Tuning a minibinder against a GIY-YIG domain protein

The target is a GIY-YIG domain-containing protein from Pseudomonadaceae, possibly just one domain of the full protein.

Target sequence: MDIESIQIIPIEASDPKSFISDLKKIFESKEAEDAKSVVYFFLSKRPIPRLKSESRILYIGKTINTLKQRWLPNVEKLNSKNNRAFYEHIIQSYGGLQIGYIRSTDPRADERAAFKKYMETHLEFPPKSKVG

The binder is a helical miniprotein of 92 residues.

Starting sequence: SKKEEKKLFKEAKKIAKEIGVKISDKDLRKIVREAERIVKRNAKYVGNFSIAEQMVVVLNLLFKYLKKEGINVPNTESIAERILKELKEKYS

The site on the target combines hydrophobic side chains (Phe115, Met119, Leu123, Phe125 and Val131) with charged ones (Lys52, Glu111, Arg112, Lys116, Glu120 and Lys130). All structures and binding outcomes here are computed, not measured. Each trial applies one or two swaps to the parent sequence, meaning the best binder so far.

Trial 1. F49Y adds a hydroxyl to a binder loop residue lying against target Phe115, Lys116, Met119 and Phe125. E81A removes a helix 4 salt bridge to target Lys52. What happens to binding? Result: It likely goes down, and the parent stays. No reliable bound arrangement emerges. The hydroxyl may suit its greasy surroundings poorly, but the two swaps cannot be separated.

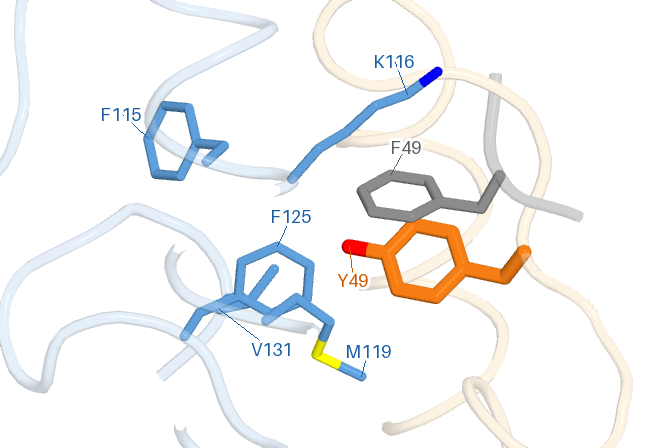
F49Y, with the old side chain in gray, the new one in orange, and target Phe115, Lys116, Met119, Phe125 and Val131 in blue. Each close-up shows one of several predicted models, with close polar atoms joined by dashes; some don't hold up in repeat predictions, and the text doesn't count them.

Trial 2. V56T alters a helix 3 valine touching target Met119 and Leu123, while E81P replaces the partner of target Lys52. True or false: this pair would favor binding. Result: False; predicted binding falls, and neither swap is kept. The binder's placement becomes uncertain. Threonine may weaken a hydrophobic contact, proline may disturb helix 4, or both.

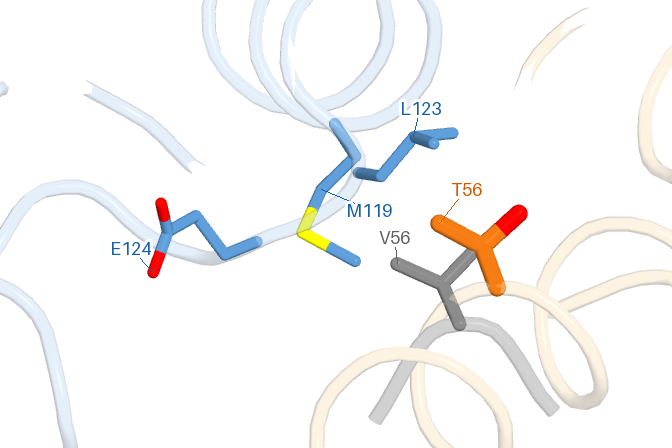
V56T beside target Met119, Leu123 and Glu124.

Trial 3. E53D shortens the helix 3 glutamate that forms a salt bridge with target Lys116. Would dropping this swap mean missing a better binder? Result: No, drop it; binding is expected to decline. The model finds no convincing fit. Since aspartate keeps the charge, reach probably matters here.

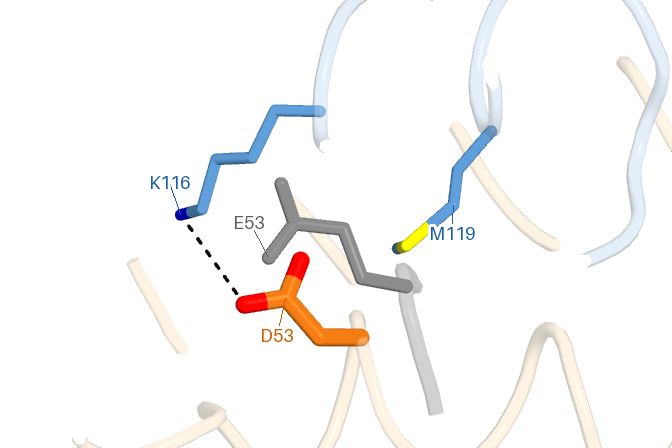
E53D near target Lys116 and Met119.

Trial 4. V46E puts an acid where helix 2 meets target Arg112 and Phe115. F49I removes the ring contacting target Phe115, Lys116, Met119 and Phe125. Briefly, what does the pair do to binding? Result: It is predicted to impair it, so the parent stands. With no trustworthy complex to inspect, a buried charge and lost aromatic packing are both plausible causes.

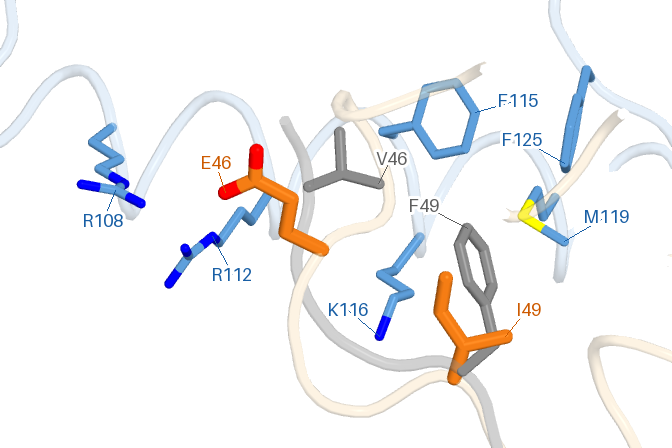
V46E and F49I laid onto the parent's pose, near target Arg112, Phe115, Lys116, Met119 and Phe125.

Trial 5. V46L adds one carbon to the binder valine resting on target Arg112 and Phe115. What happens to binding? Result: It likely goes up, and V46L joins the parent sequence. Leu46 keeps both contacts, reaches target Phe125 and Val131, and makes a backbone hydrogen bond to target Lys116. Binder Arg41 and Asn42 gain hydrogen bonds to the backbone of target Gly132, and binder Tyr45 gains one to target Glu111. Binder Ile38 and Phe49 give up some packing, but leucine seems to fill this hydrophobic patch better.

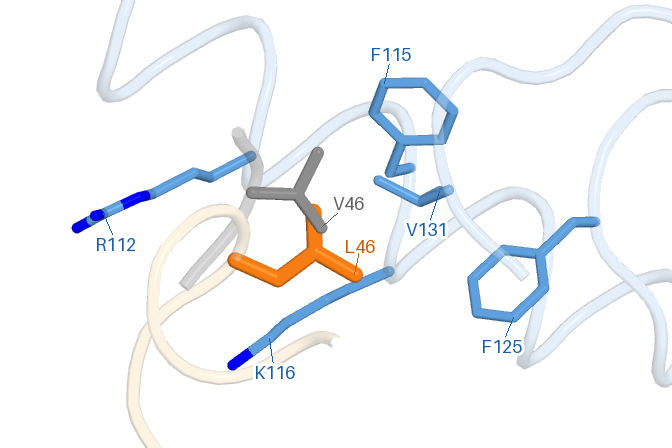
V46L among target Arg112, Phe115, Lys116, Phe125 and Val131.

Trial 6. Y45R replaces a helix 2 tyrosine that hydrogen bonds to target Glu111 and leans on target Phe115 and Val131. True or false: arginine would favor binding. Result: False; predicted binding is about the same, and tyrosine stays. Arg45 forms a salt bridge with target Glu111 and a hydrogen bond to the backbone of target Ile60. Losing the ring's packing and the bonds to target Gly132 may cancel those gains.

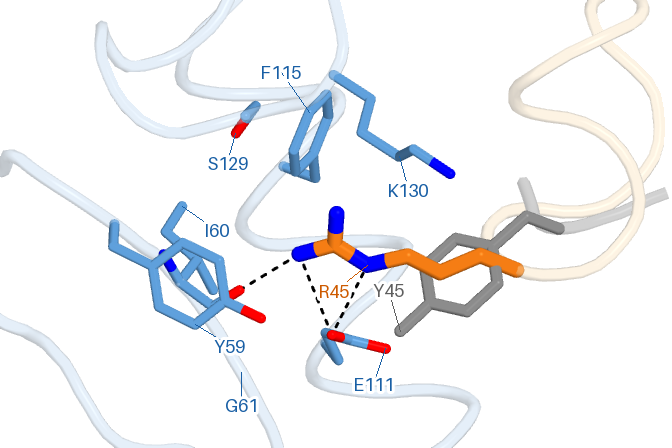
Y45R with target Tyr59, Ile60, Glu111 and Phe115.

Trial 7. E53L trades the binder's acidic partner for target Lys116 for a hydrophobic residue. Would skipping it mean missing a better binder? Result: No, skip it; modelled binding declines sharply. No dependable pose remains. Together with E53D, this suggests the position needs both negative charge and length.

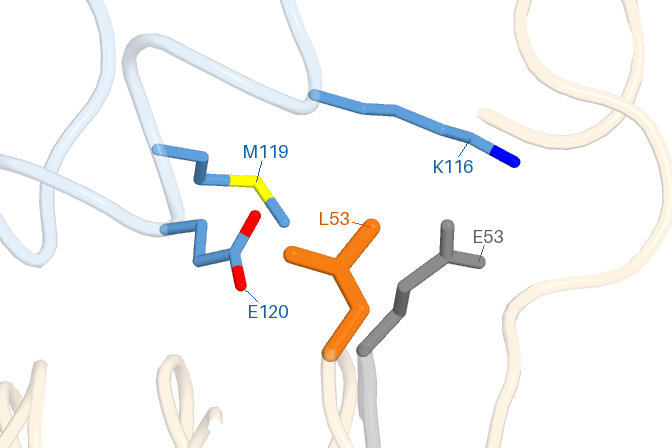
E53L laid onto the parent's pose, beside target Lys116, Met119 and Glu120.

Trial 8. L61Y enlarges a helix 3 residue that has no consistent contact with the target. In short, its effect on binding? Result: It likely impairs it, and the parent is unchanged. Tyr61 also makes no lasting contact, while binder Tyr45 and Leu46 lose touch with target Val131. The ring may act indirectly, by altering how the binder's helices sit together.

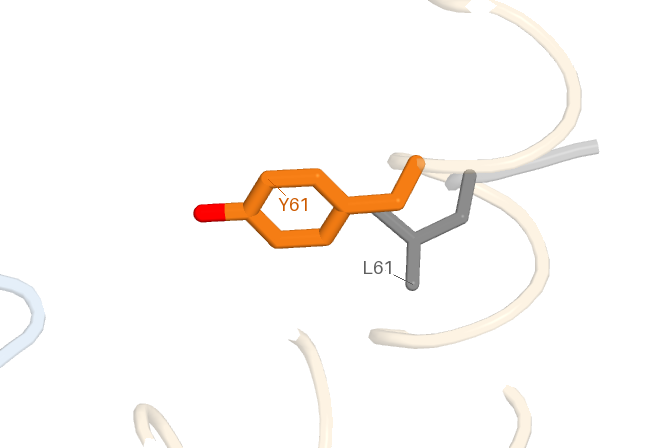
L61Y, with no target residue close enough to draw.

Trial 9. L59Q makes another helix 3 leucine polar, again one without a regular target contact. What happens to binding? Result: It likely goes far down, so leucine stays. The binder cannot be placed reliably. Interface contacts do not explain this, though the leucine may support the binder's own fold.

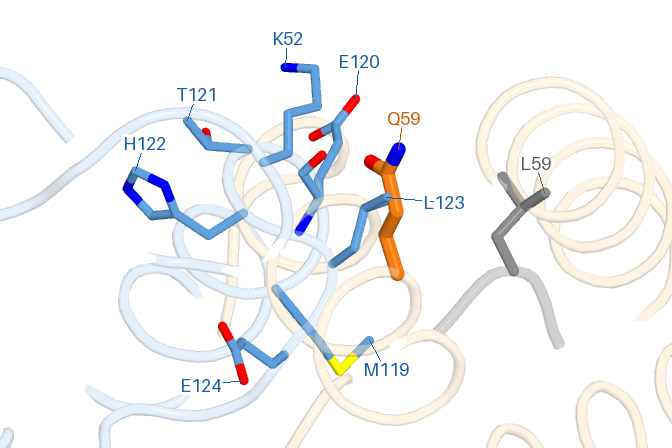
L59Q laid onto the parent's pose, with target Lys52 and Met119 through Glu124.

Trial 10. K44D reverses the charge of a helix 2 residue that makes a backbone hydrogen bond to target Arg112, and E53L removes the salt bridge to target Lys116. True or false: together they would favor binding. Result: False; they are predicted to disfavor it strongly, and both are discarded. The complex is poorly defined. E53L did similar harm alone, leaving the role of K44D unclear.

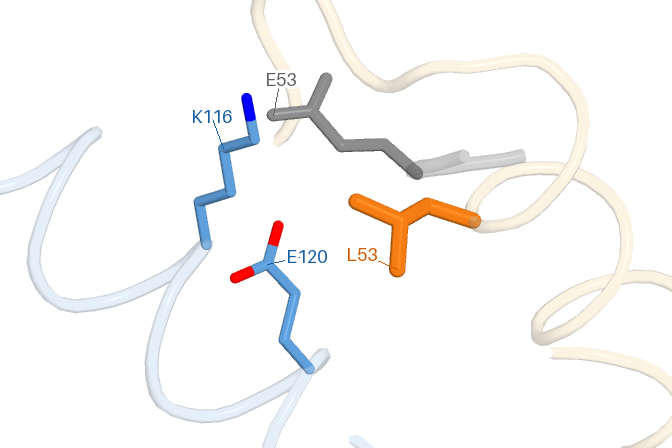
E53L near target Lys116 and Glu120.

Trial 11. K44D, at the binder position bonded to target Arg112, now comes with F49L, which replaces a ring touching target Met119 in this parent. Would dropping the pair mean missing a better binder? Result: No, drop it; computed binding falls steeply. No clear docking emerges, and neither swap is isolated. Every variant tried at binder position 49 has fared worse, but always alongside a second swap.

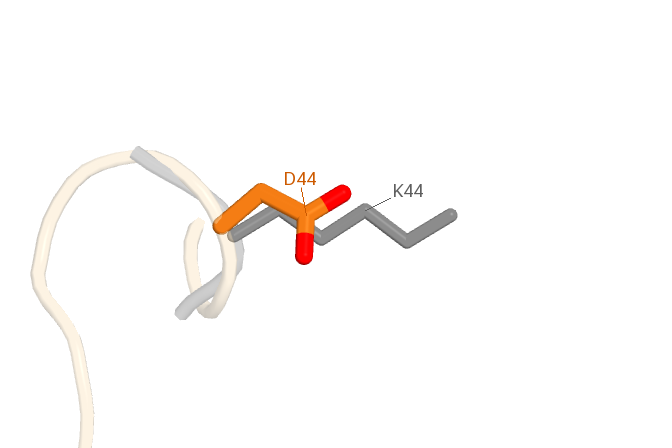
K44D laid onto the parent's pose, with no target residue near enough to draw.

Trial 12. Y45R replaces the binder tyrosine against target Glu111, Phe115 and Val131, while L61Y replaces a leucine with no persistent target contact. Briefly, what do they do to binding? Result: They greatly improve it in the prediction, and both enter the parent sequence. The binder shifts on the target. Arg45 pairs with target Glu111, hydrogen bonds to the backbone of target Ile60, and both lies against and hydrogen bonds to target Tyr59. Tyr61 only grazes target Lys130. Binder Ile38 gains packing with target Phe125 and Lys130, and binder Arg41 bonds to the backbone of target Val131, although binder Leu46 loses some contacts. Neither swap helped alone, so the tyrosine may encourage a pose that the arginine can exploit.

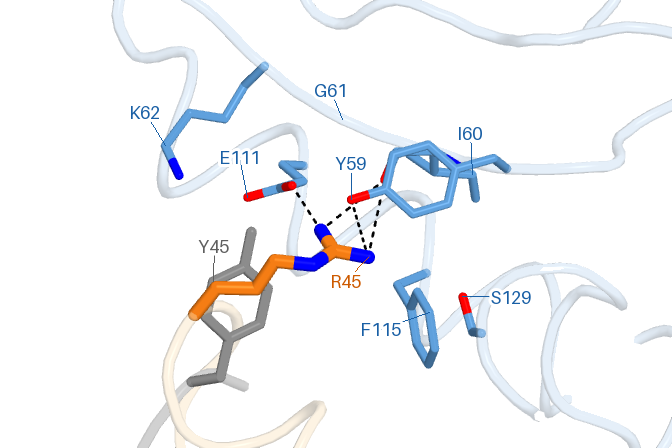
Y45R with target Tyr59 through Lys62, Glu111, Phe115 and Ser129.

Trial 13. E81T removes the helix 4 acid paired with target Lys52. What happens to binding? Result: It likely stays put, as does the parent. Thr81 just brushes target Leu123, and the salt bridge from binder Lys88 to target Glu120 also disappears. These ion pairs apparently add little, perhaps because water competes for them.

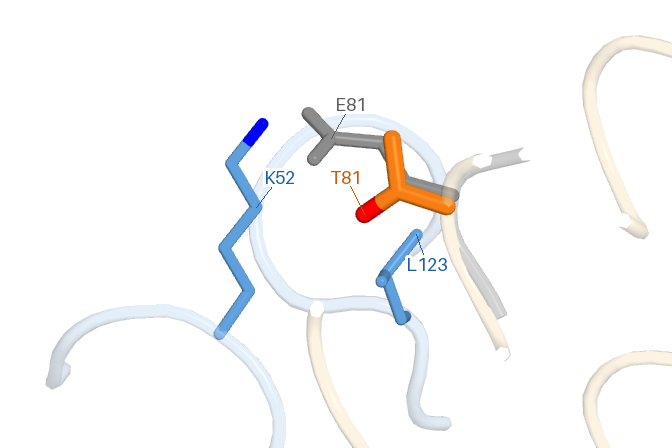
E81T with target Lys52 and Leu123.

Trial 14. I38Y places a large ring where helix 2 meets target Phe125 and Lys130. True or false: this would favor binding. Result: False; predicted binding is far weaker, and isoleucine stays. Tyr38 adds contacts with target Phe115 and Ser129, including a hydrogen bond to the latter's backbone. However, binder Arg41 and Asn42 lose their bonds to the backbones of target Val131 and Ser129. The ring probably displaces more useful interactions.

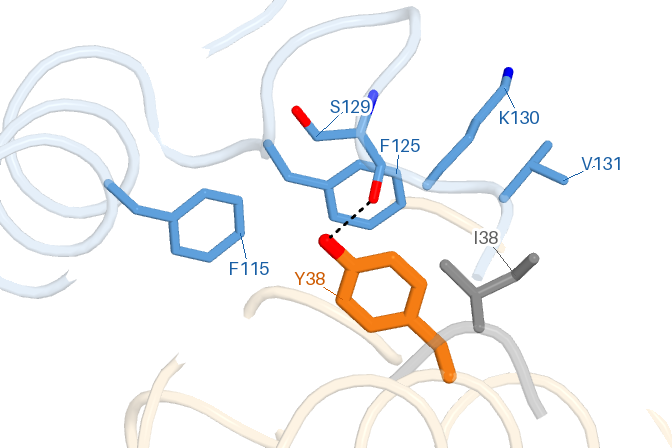
I38Y among target Phe115, Phe125, Ser129, Lys130 and Val131.

Trial 15. R41K changes the helix 2 arginine contacting target Val131 and Gly132. R45E reverses the charge facing target Tyr59, Ile60 and Glu111. Would passing on these mean missing a better binder? Result: No, pass; expected binding drops heavily. Lys41 holds no stable contact, and Glu45 pairs with target Lys130 instead. Repulsion from target Glu111 and the loss of arginine's hydrogen bonds could both contribute.

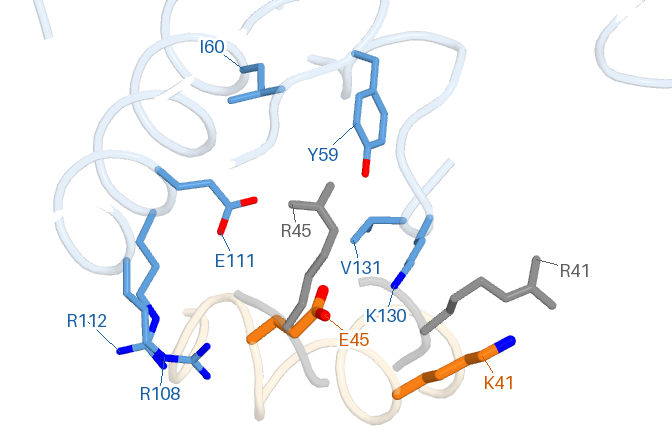
R41K and R45E with target Tyr59, Ile60, Glu111, Arg112, Lys130 and Val131.

Trial 16. V57I adds one carbon to a helix 3 valine against target Phe125. In short, its effect on binding? Result: It is predicted to impair it severely, so valine stays. Ile57 still meets target Phe125, but binder Asn42 no longer does, and binder Ile38 and Arg41 lose their links to target Lys130 and Val131. The extra bulk may nudge helix 2 out of place.

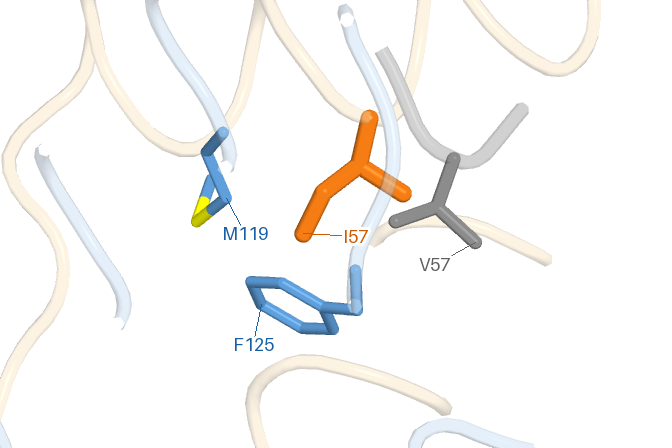
V57I beside target Met119 and Phe125.

The best design overall comes from trial 12 and carries Y45R, V46L and L61Y. It is predicted to bind far better than the start, with a confidently modelled interface.

Final sequence: SKKEEKKLFKEAKKIAKEIGVKISDKDLRKIVREAERIVKRNAKRLGNFSIAEQMVVVLNYLFKYLKKEGINVPNTESIAERILKELKEKYS

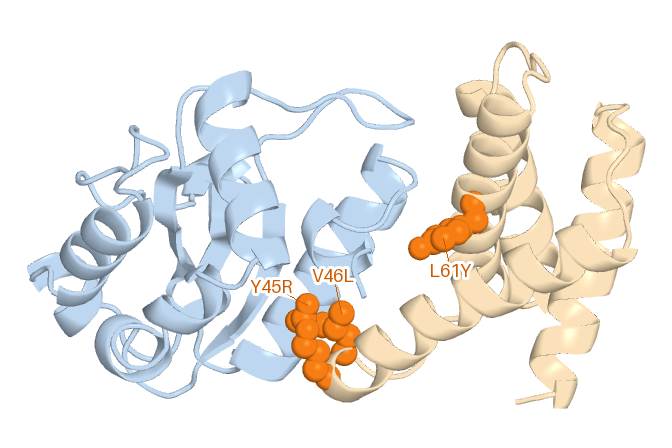
The final complex, with the target in pale blue, the binder in pale orange and the side chains changed by Y45R, V46L and L61Y as orange spheres.

The predictions favor a binder that covers target Phe115, Met119, Leu123 and Phe125 with closely sized hydrophobic side chains: Ile38, Leu46, Phe49, Val56 and Val57. Around that patch, they favor a long acid at binder position 53 for target Lys116, and arginine at binder position 45 for target Glu111, Tyr59 and Ile60, provided binder Tyr61 accompanies it. Binder Arg41 and Asn42 supply hydrogen bonds to the backbone of the target's tail, while the helix 4 salt bridges look dispensable.

The predictions argue against extra bulk at binder positions 38 and 57, a shortened or uncharged residue at 53, and a polar replacement for binder Leu59. Acids at binder positions 44 to 46 and replacements for Phe49 also look risky, though that evidence comes only from paired swaps.